Mutating an antibody Fv against an Acetobacter carrier protein

The target is a carrier domain-containing protein from Acetobacter, possibly just one domain of it.

Target sequence: MIDVARQVTRIIAEETSRKEEDISRESSLSNDLGMNSDALLDLGLSLEDHFGIEITLADAARVLIALSTVQDVIDLIVQKTPR

Starting Fv, with the heavy chain (HC) and light chain (LC) each numbered sequentially: VH: QVQLQESGAELVRPGASVKLSCKASGYTSTSSRMNWVKQRPGQGLEWIGNIGPYNGNTNYNQKFKDKATLTVDKSSNTAYIQLSSPTSEDSAVYYCTRLYKLLYYWGQGTTLTVSA VL: DIQLTQSPALMSASPGEKVTMTCSASSSVYRFYWYQQKPRSSPKPWIYLASNLASGVPARFSGSGSGTSYSLTISSMEAEDAATYYCQQSIFLYITFGGGTKLELK

Folding the sequences together gives this model.
């Protein structure tokens, strides 16, 4: 059983050099967390590697974008993770 | 600064217990999977498998499934590879490597020599 | 299982020559990398995601390709470029390496 929300938040914290406690589920990836295009690409690769899932170009274009929130990313991973 | 520090070189007899380590520094505990790679003298790179730092889930190259056992100690941020019943065919440099910031970072390698 | 076949296994080049080596995959790969390895050293990241140079890699190097066909090019050979180059793919949880191309200074 995987705590997806906590694991996604940890990965985003590492990508943005922040403490987990400073990241809320409502934080926007760009406006609140400062992620540019390279950081969003790296986030996608890190999520795939960590969870062993495929994040398609269509998924990335919908969810790994500037206005998406941490919760939007969590929801994508939950959708992609078995069980 | 991200670093992977592997354990020192080992010389063992066939069948002796062998466990190599790779300690990560500059990462949080939620970092990418740790991969292990074998390189025999004068030969190419072979992927052995990887292990997830959070739940210890493993994936193995089928060639190494009965040879290698991967474990992790989250409290020390250290990954391990144990080789069952080492033979001279297991003499090689063993690398750990993991994805960080778009690139795979590599340890310095541990040379294992299994005496004939 | 994805197989990576590097060509040629061994090649030589004089200083200033253009060098091209290839890596063919048995099926489409997702994430693609090149490494440089010199004797007694760990592989060094050289090119990531097919075409991006790792930090410190000279601008004379370039990578290209997609799907099943990838190449590494050196526009003008330098003595320090003599090394073995490995291609790598990653698809989700699995990694595969090519057999390597040994590049020697002529």
């Amino acid at each position: 059983m995987i705590d997806v929300a906590r694991q996604v938040t940890r990965i985003i914290a590492e990508e943005t050099s922040r403490k987990e406690e400073d990241i809320s589920r409502e934080s926007s990836l760009s406006n609140d967390l400062g992620m540019n295009s390279d950081a969003l690409l790296d986030l996608g690769l890190s999520l795939e590697d960590h969870f062993g899932i495929e994040i398609t170009l269509a998924d990335a274009a919908r969810v790994l974008i500037a206005l998406s929130t941490v919760q939007d990313v969590i929801d994508l991973i939950v959708q992609k993770t078995p069980r | 600064q991200v670093q992977l520090q592997e354990s020192g070189a080992e010389l063992v007899r066939p069948g002796a217990s062998v466990k190599l380590s790779c300690k990560a520094s500059g990462y949080t505990s939620t970092s990418s999977r740790m991969n292990w790679v074998k390189q025999r003298p004068g030969q190419g790179l072979e992927w052995i498998g990887n292990i997830g730092p959070y739940n210890g889930n493993t994936n193995y190259n089928q060639k190494f499934k009965d040879k290698a056992t991967l474990t992790v100690d989250k409290s020390s941020n250290t990954a391990y590879i144990q080789l069952s019943s080492p033979t001279s065919e297991d003499s090689a440099v063993y690398y750990c490597t993991r994805l960080y910031k778009l690139l795979y970072y590599w340890g310095q390698g541990t040379t294992l020599t299994v005496s004939a | 299982d994805i197989q990576l076949t590097q060509s040629p296994a061994l090649m030589s080049a004089s200083p200033g020559e253009k060098v091209t080596m290839t890596c063919s995959a048995s099926s489409s790969v997702y994430r693609f990398y090149w490494y440089q390895q010199k004797p007694r050293s760990s592989p060094k990241p050289w090119i990531y995601l097919a075409s991006n140079l790792a930090s410190g890699v000279p601008a004379r190097f370039s990578g290209s390709g997609s799907g099943t066909s990838y190449s590494l090019t050196i526009s003008s050979m330098e003595a320090e470029d003599a090394a073995t180059y490995y291609c790598q793919q990653s698809i989700f949880l699995y990694i595969t390496f090519g057999g390597g191309t040994k590049l020697e200074l002529k």

Every structure and binding outcome here comes from computational prediction, and none has been measured.

The first mutant has isoleucine in place of HC Leu99, in CDR-H3. The starting design has no reliable placement on the target, so the leucine has no contacts to describe. This mutant is predicted to bind more weakly. Its placement is also uncertain, which leaves the loss unexplained, and the starting Fv remains the working design.

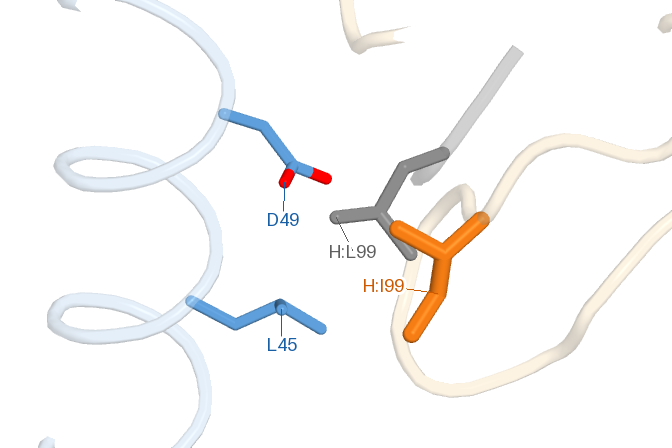
Isoleucine in place of HC Leu99 with target Leu45 and Asp49, showing the old side chain in gray, the new one in orange and target residues in blue. The close-ups each come from a single predicted structure, whose polar contacts are dashed; the text counts only contacts that most of the models share.

Next comes histidine in place of HC Ser32, in CDR-H1, again with no dependable contacts beforehand. Binding is predicted to be far tighter. The Fv now settles onto the target, with the histidine against Ser46 on a target helix. A ring probably fills space that the short serine cannot. This mutant becomes the working design.

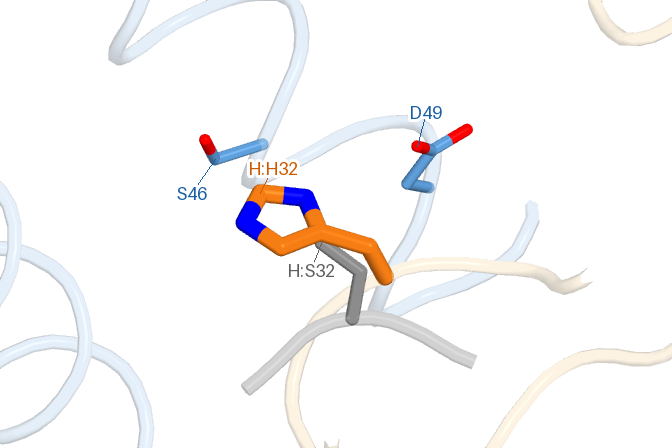
Histidine in place of HC Ser32, with target Ser46 and Asp49.

The following mutant puts tyrosine in place of both HC His32, which lies against target Ser46, and LC Phe92, a CDR-L3 residue resting on target Ile53 and Glu54. It is predicted to bind about as tightly as the working design. HC Tyr32 finds no consistent partner, while LC Tyr92 touches and hydrogen bonds to target Glu54. Elsewhere, HC Pro53 reaches target His50 and LC Leu93 reaches target Glu48, but HC Ser31 loses its hydrogen bond to target Glu14 and HC Leu102 leaves target Asp38. Gains and losses may cancel, and the Ser46 contact may not be the whole benefit of a ring at HC 32. Neither mutation is kept.

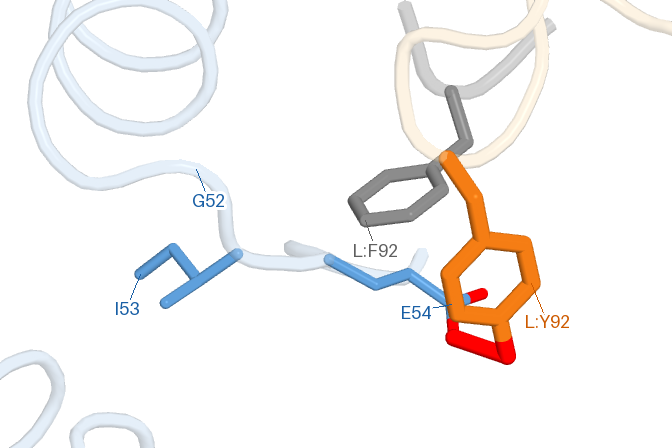
Tyrosine in place of LC Phe92, with target Gly52, Ile53 and Glu54.

Now consider leucine in place of HC Gly52, a CDR-H2 residue with no lasting contact with the target. The mutant is predicted to bind much more tightly. The leucine sits against target His50, and new hydrogen bonds form around it: from the HC Ser31 backbone to target His50, from HC Arg33 to the His50 backbone, and from HC Tyr54 to target Asp3. HC Leu102 loses touch with target Asp38. The added side chain likely fills a gap and seats the neighboring loops better. Leucine joins the working design.

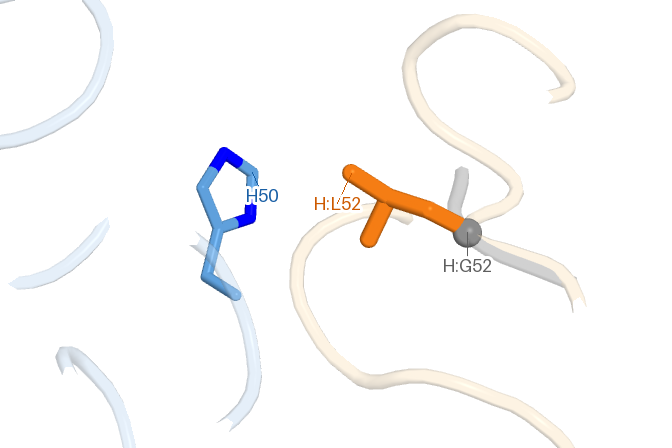
Leucine in place of HC Gly52 beside target His50, with the old binder laid onto the new pose.

Two light chain mutations follow together: arginine in place of LC Tyr30, in CDR-L1, and glycine in place of LC Leu93, in CDR-L3. The tyrosine touches and hydrogen bonds to target Glu54, and the leucine lies against target Gly52. Tighter binding is predicted for the pair. The arginine hydrogen bonds to the backbone of target Ile55 and rests on Leu57, while the glycine only grazes target Gly52. The arginine's reach or relief of crowding by the glycine could be responsible, and this mutant cannot separate them. Both enter the working design.

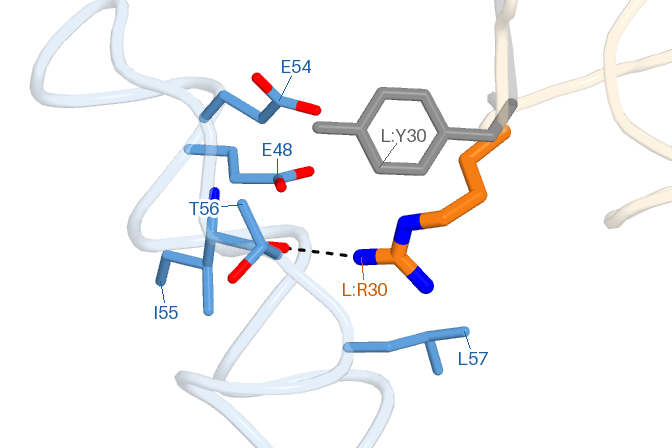
Arginine in place of LC Tyr30, with target Glu48, Glu54, Ile55, Thr56 and Leu57.

Another pair is arginine in place of HC Tyr54 and phenylalanine in place of LC Leu49, in CDR-L2. The tyrosine hydrogen bonds to target Asp3 and leans on Gln7 and His50, and the leucine covers target Leu41 and Leu45. This mutant is predicted to bind far more weakly, and it can no longer be placed reliably. Arginine may be a poor substitute for a flat ring, or phenylalanine may crowd the target leucines. The blame cannot be assigned to either, and both are dropped.

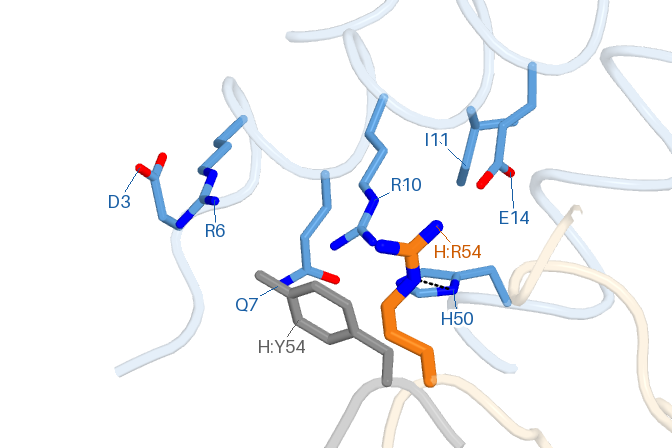
Arginine in place of HC Tyr54, with target Asp3, Arg6, Gln7, Arg10, Ile11, Glu14 and His50.

The next mutant restores tyrosine in place of LC Arg30, which contacts target Leu57 and the Ile55 backbone. Predicted binding hardly changes. The tyrosine also rests on Leu57, and neighboring LC Arg31 takes over the hydrogen bond to Ile55. Since LC Gly93 is still present, the result suggests that the glycine supplies much of the earlier gain. The working design keeps LC Arg30.

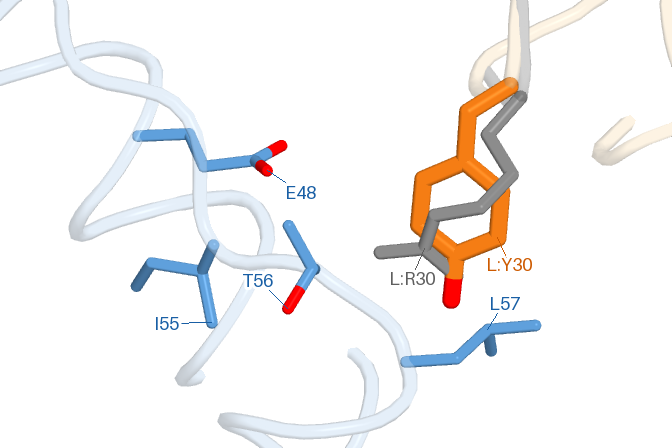
Tyrosine in place of LC Arg30, with target Glu48, Ile55, Thr56 and Leu57.

Back in CDR-H3, we have serine in place of HC Lys101, which makes only glancing contact with target Asp42. The prediction is weaker binding. Serine touches Asp42 just as lightly, so direct contacts do not explain the loss. This face of the target is acidic, and a positive charge may help even at a distance. Lysine stays.

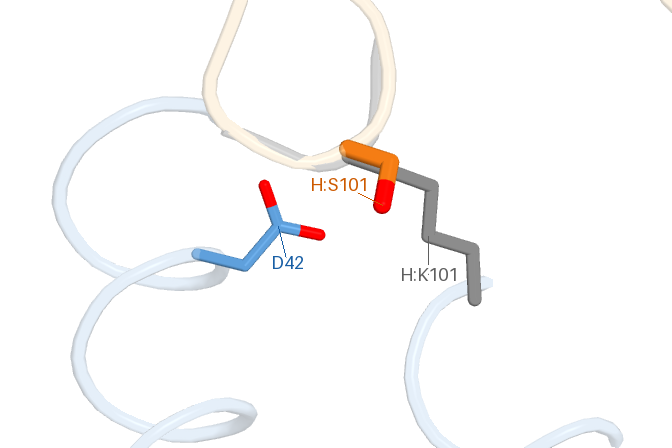
Serine in place of HC Lys101, with target Asp42.

Now take histidine in place of HC Leu52, the residue lying against target His50. The mutant is expected to bind much more weakly. The new histidine both touches and hydrogen bonds to His50, and HC Thr30 gains hydrogen bonds to target Arg10 and Glu14. However, the hydrogen bonds that arrived with leucine, from HC Ser31, Arg33 and Tyr54, all disappear. The ring probably fits poorly and shifts the loops, showing how a new hydrogen bond can cost more than it brings. Leucine is retained.

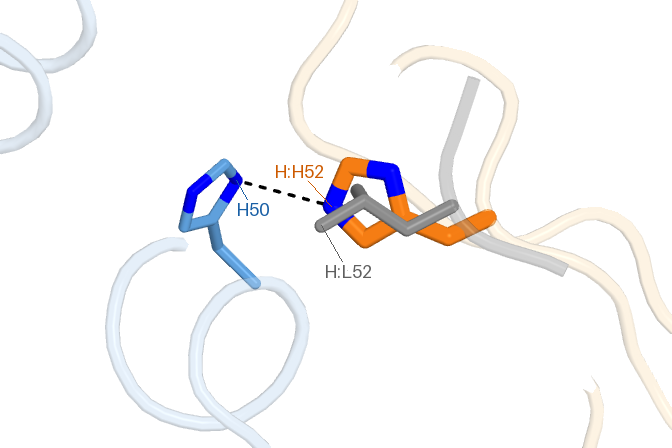
Histidine in place of HC Leu52, with target His50.

The next mutant combines arginine in place of HC Lys101, which brushes target Asp42, with histidine in place of LC Ile91, a CDR-L3 residue touching target Glu54. It is predicted to bind about as well as the working design. The arginine forms salt bridges with target Glu15 and Asp42, and the histidine keeps the Glu54 contact. Retaining a positive charge may be enough at HC 101, although the histidine could mask a benefit from the salt bridges. Neither is carried forward.

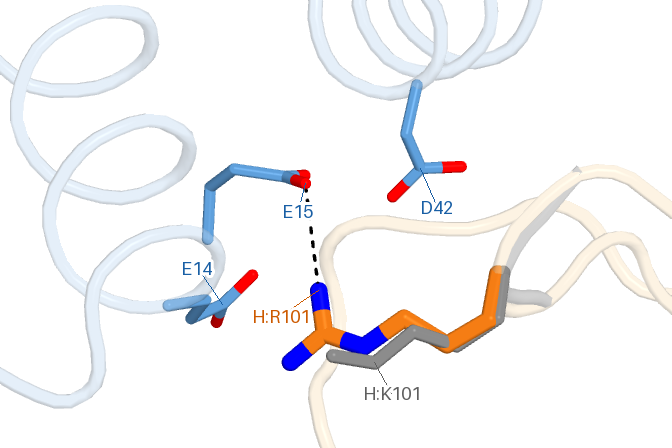
Arginine in place of HC Lys101, with target Glu14, Glu15 and Asp42.

In CDR-L1, the next mutation is valine in place of LC Arg31, which lies along target Leu45 and forms a salt bridge with Glu48. Predicted binding is essentially unchanged. Valine maintains the Leu45 contact, and LC Arg30 picks up the salt bridge. The adjacent arginines appear able to cover for each other. The working design is left as it is.

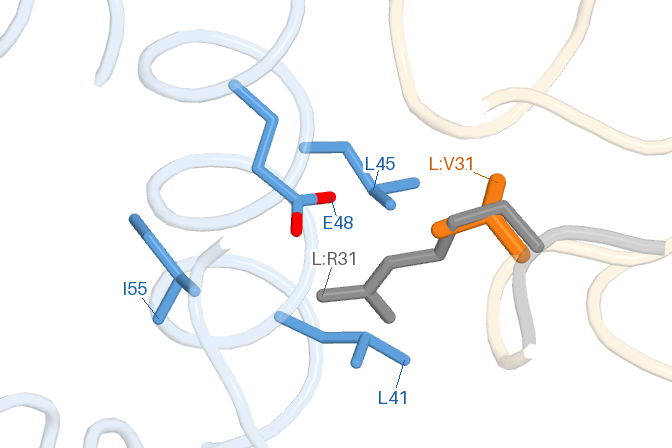
Valine in place of LC Arg31, with target Leu41, Leu45, Glu48 and Ile55.

Asparagine then goes in place of both HC Leu52, against target His50, and LC Phe92, against target Ile53 and Glu54. The mutant is predicted to bind neither more tightly nor more weakly to any clear degree. HC Asn52 hydrogen bonds to the backbone of target His50, and LC Asn92 to that of target Glu54. HC Tyr54 also comes to rest on target Asp3, and LC Arg30 on target Thr56. Polar contacts seem to make up for the lost packing, but neither mutation is adopted.

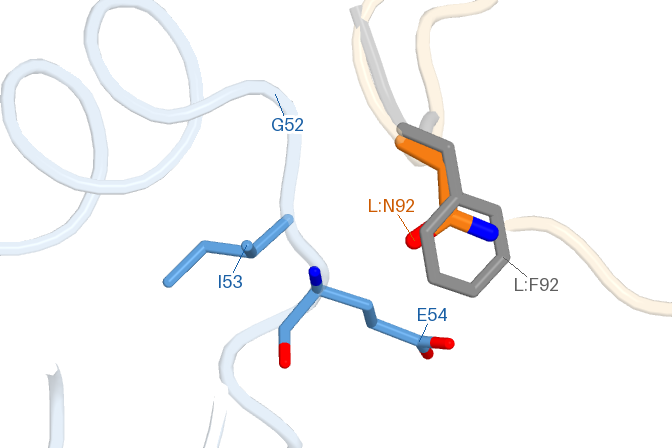
Asparagine in place of LC Phe92, with target Gly52, Ile53 and Glu54.

Next is tyrosine in place of HC Arg33, in CDR-H1. The arginine lies against target Asp49, hydrogen bonds to it through its own backbone, and also bonds to the target backbone at Asp49 and His50. Far weaker binding is predicted. Tyrosine still touches Asp49 but makes none of those bonds. HC Tyr54 loses its bond to target Asp3, HC Leu99 leaves target Asp49, and LC Leu49 leaves target Leu45. New contacts from HC Leu102, LC Arg30 and LC Arg31 to target Asp38, Glu48 and Leu45, respectively, do not compensate. Arginine suits the exposed carbonyls at the end of a helix, and here it probably anchors the interface. It remains in the working design.

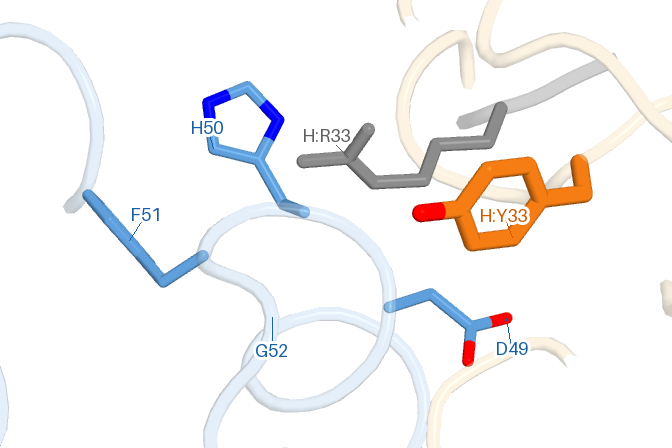
Tyrosine in place of HC Arg33, with target Asp49, His50, Phe51 and Gly52.

Asparagine in place of HC Leu52, the partner of target His50, now appears on its own. Predicted binding stays about level. Asparagine again hydrogen bonds to the His50 backbone, while HC Tyr27 gains a bond to target Glu14 and HC Tyr54 touches target Asp3. Asparagine resembles leucine in size and branching, so shape probably matters more here than hydrophobicity: glycine leaves a gap and histidine's ring fits badly. The working design keeps leucine.

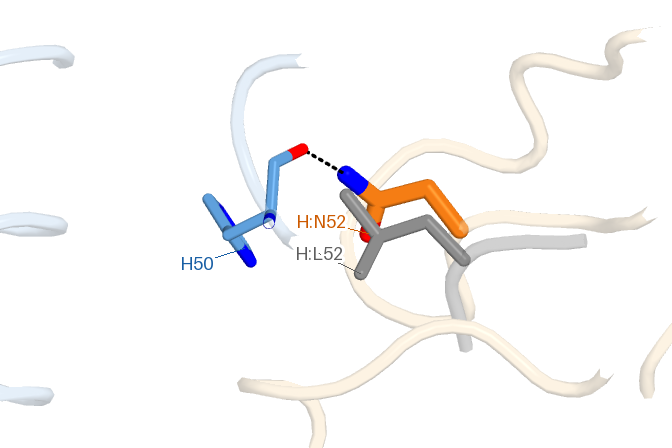
Asparagine in place of HC Leu52, with target His50.

In CDR-L3, we have valine in place of LC Ile91, which rests on target Glu54. This mutant is predicted to bind much as the working design does. Valine preserves the contact, so isoleucine's extra carbon seems to add little. The mutation is not kept.

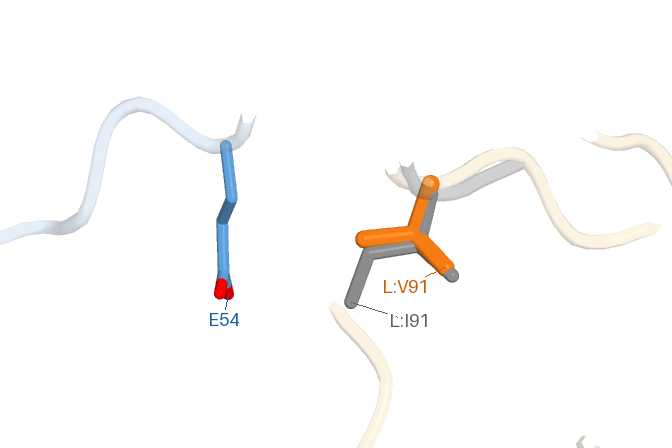
Valine in place of LC Ile91, with target Glu54.

The best design overall is therefore the working design with HC His32, HC Leu52, LC Arg30 and LC Gly93. It is predicted to bind far more tightly than the starting Fv, and its interface is modelled with confidence.

Final sequence: VH: QVQLQESGAELVRPGASVKLSCKASGYTSTSHRMNWVKQRPGQGLEWIGNILPYNGNTNYNQKFKDKATLTVDKSSNTAYIQLSSPTSEDSAVYYCTRLYKLLYYWGQGTTLTVSA VL: DIQLTQSPALMSASPGEKVTMTCSASSSVRRFYWYQQKPRSSPKPWIYLASNLASGVPARFSGSGSGTSYSLTISSMEAEDAATYYCQQSIFGYITFGGGTKLELK

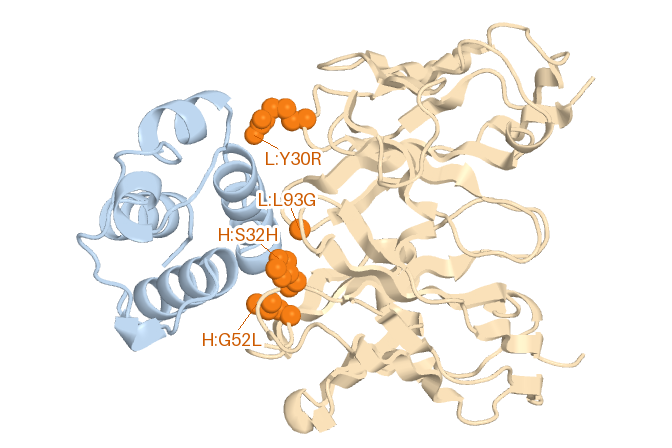
The whole final complex, with the target in pale blue, the binder in pale orange and side chains that differ from the start as orange spheres.

The predictions favor a binder that grips the target helix from Leu41 to His50, especially its end. There they favor arginine at HC 33 for the Asp49 and His50 backbone, a compact branched side chain such as leucine or asparagine at HC 52, and a ring at HC 32, where histidine touches and hydrogen bonds to target Ser46. HC Leu99, HC Leu102 and LC Leu49 cover target Leu41 and Leu45, while HC Tyr54 reaches target Asp3 and Gln7, and HC Ser29 and Ser31 hydrogen bond to target Glu14. A positive charge at HC 101 seems to suit target Asp42.

Near target Glu48 and the loop from Gly52 to Thr56, the predictions are more forgiving: LC 30, 31, 91 and 92 all accept alternatives, and glycine appears helpful at LC 93. They disfavor tyrosine at HC 33, glycine or histidine at HC 52, serine at HC 32 or 101, and the combination of HC Arg54 with LC Phe49. Isoleucine at HC 99 also fares poorly, though only in the uncertainly placed starting design.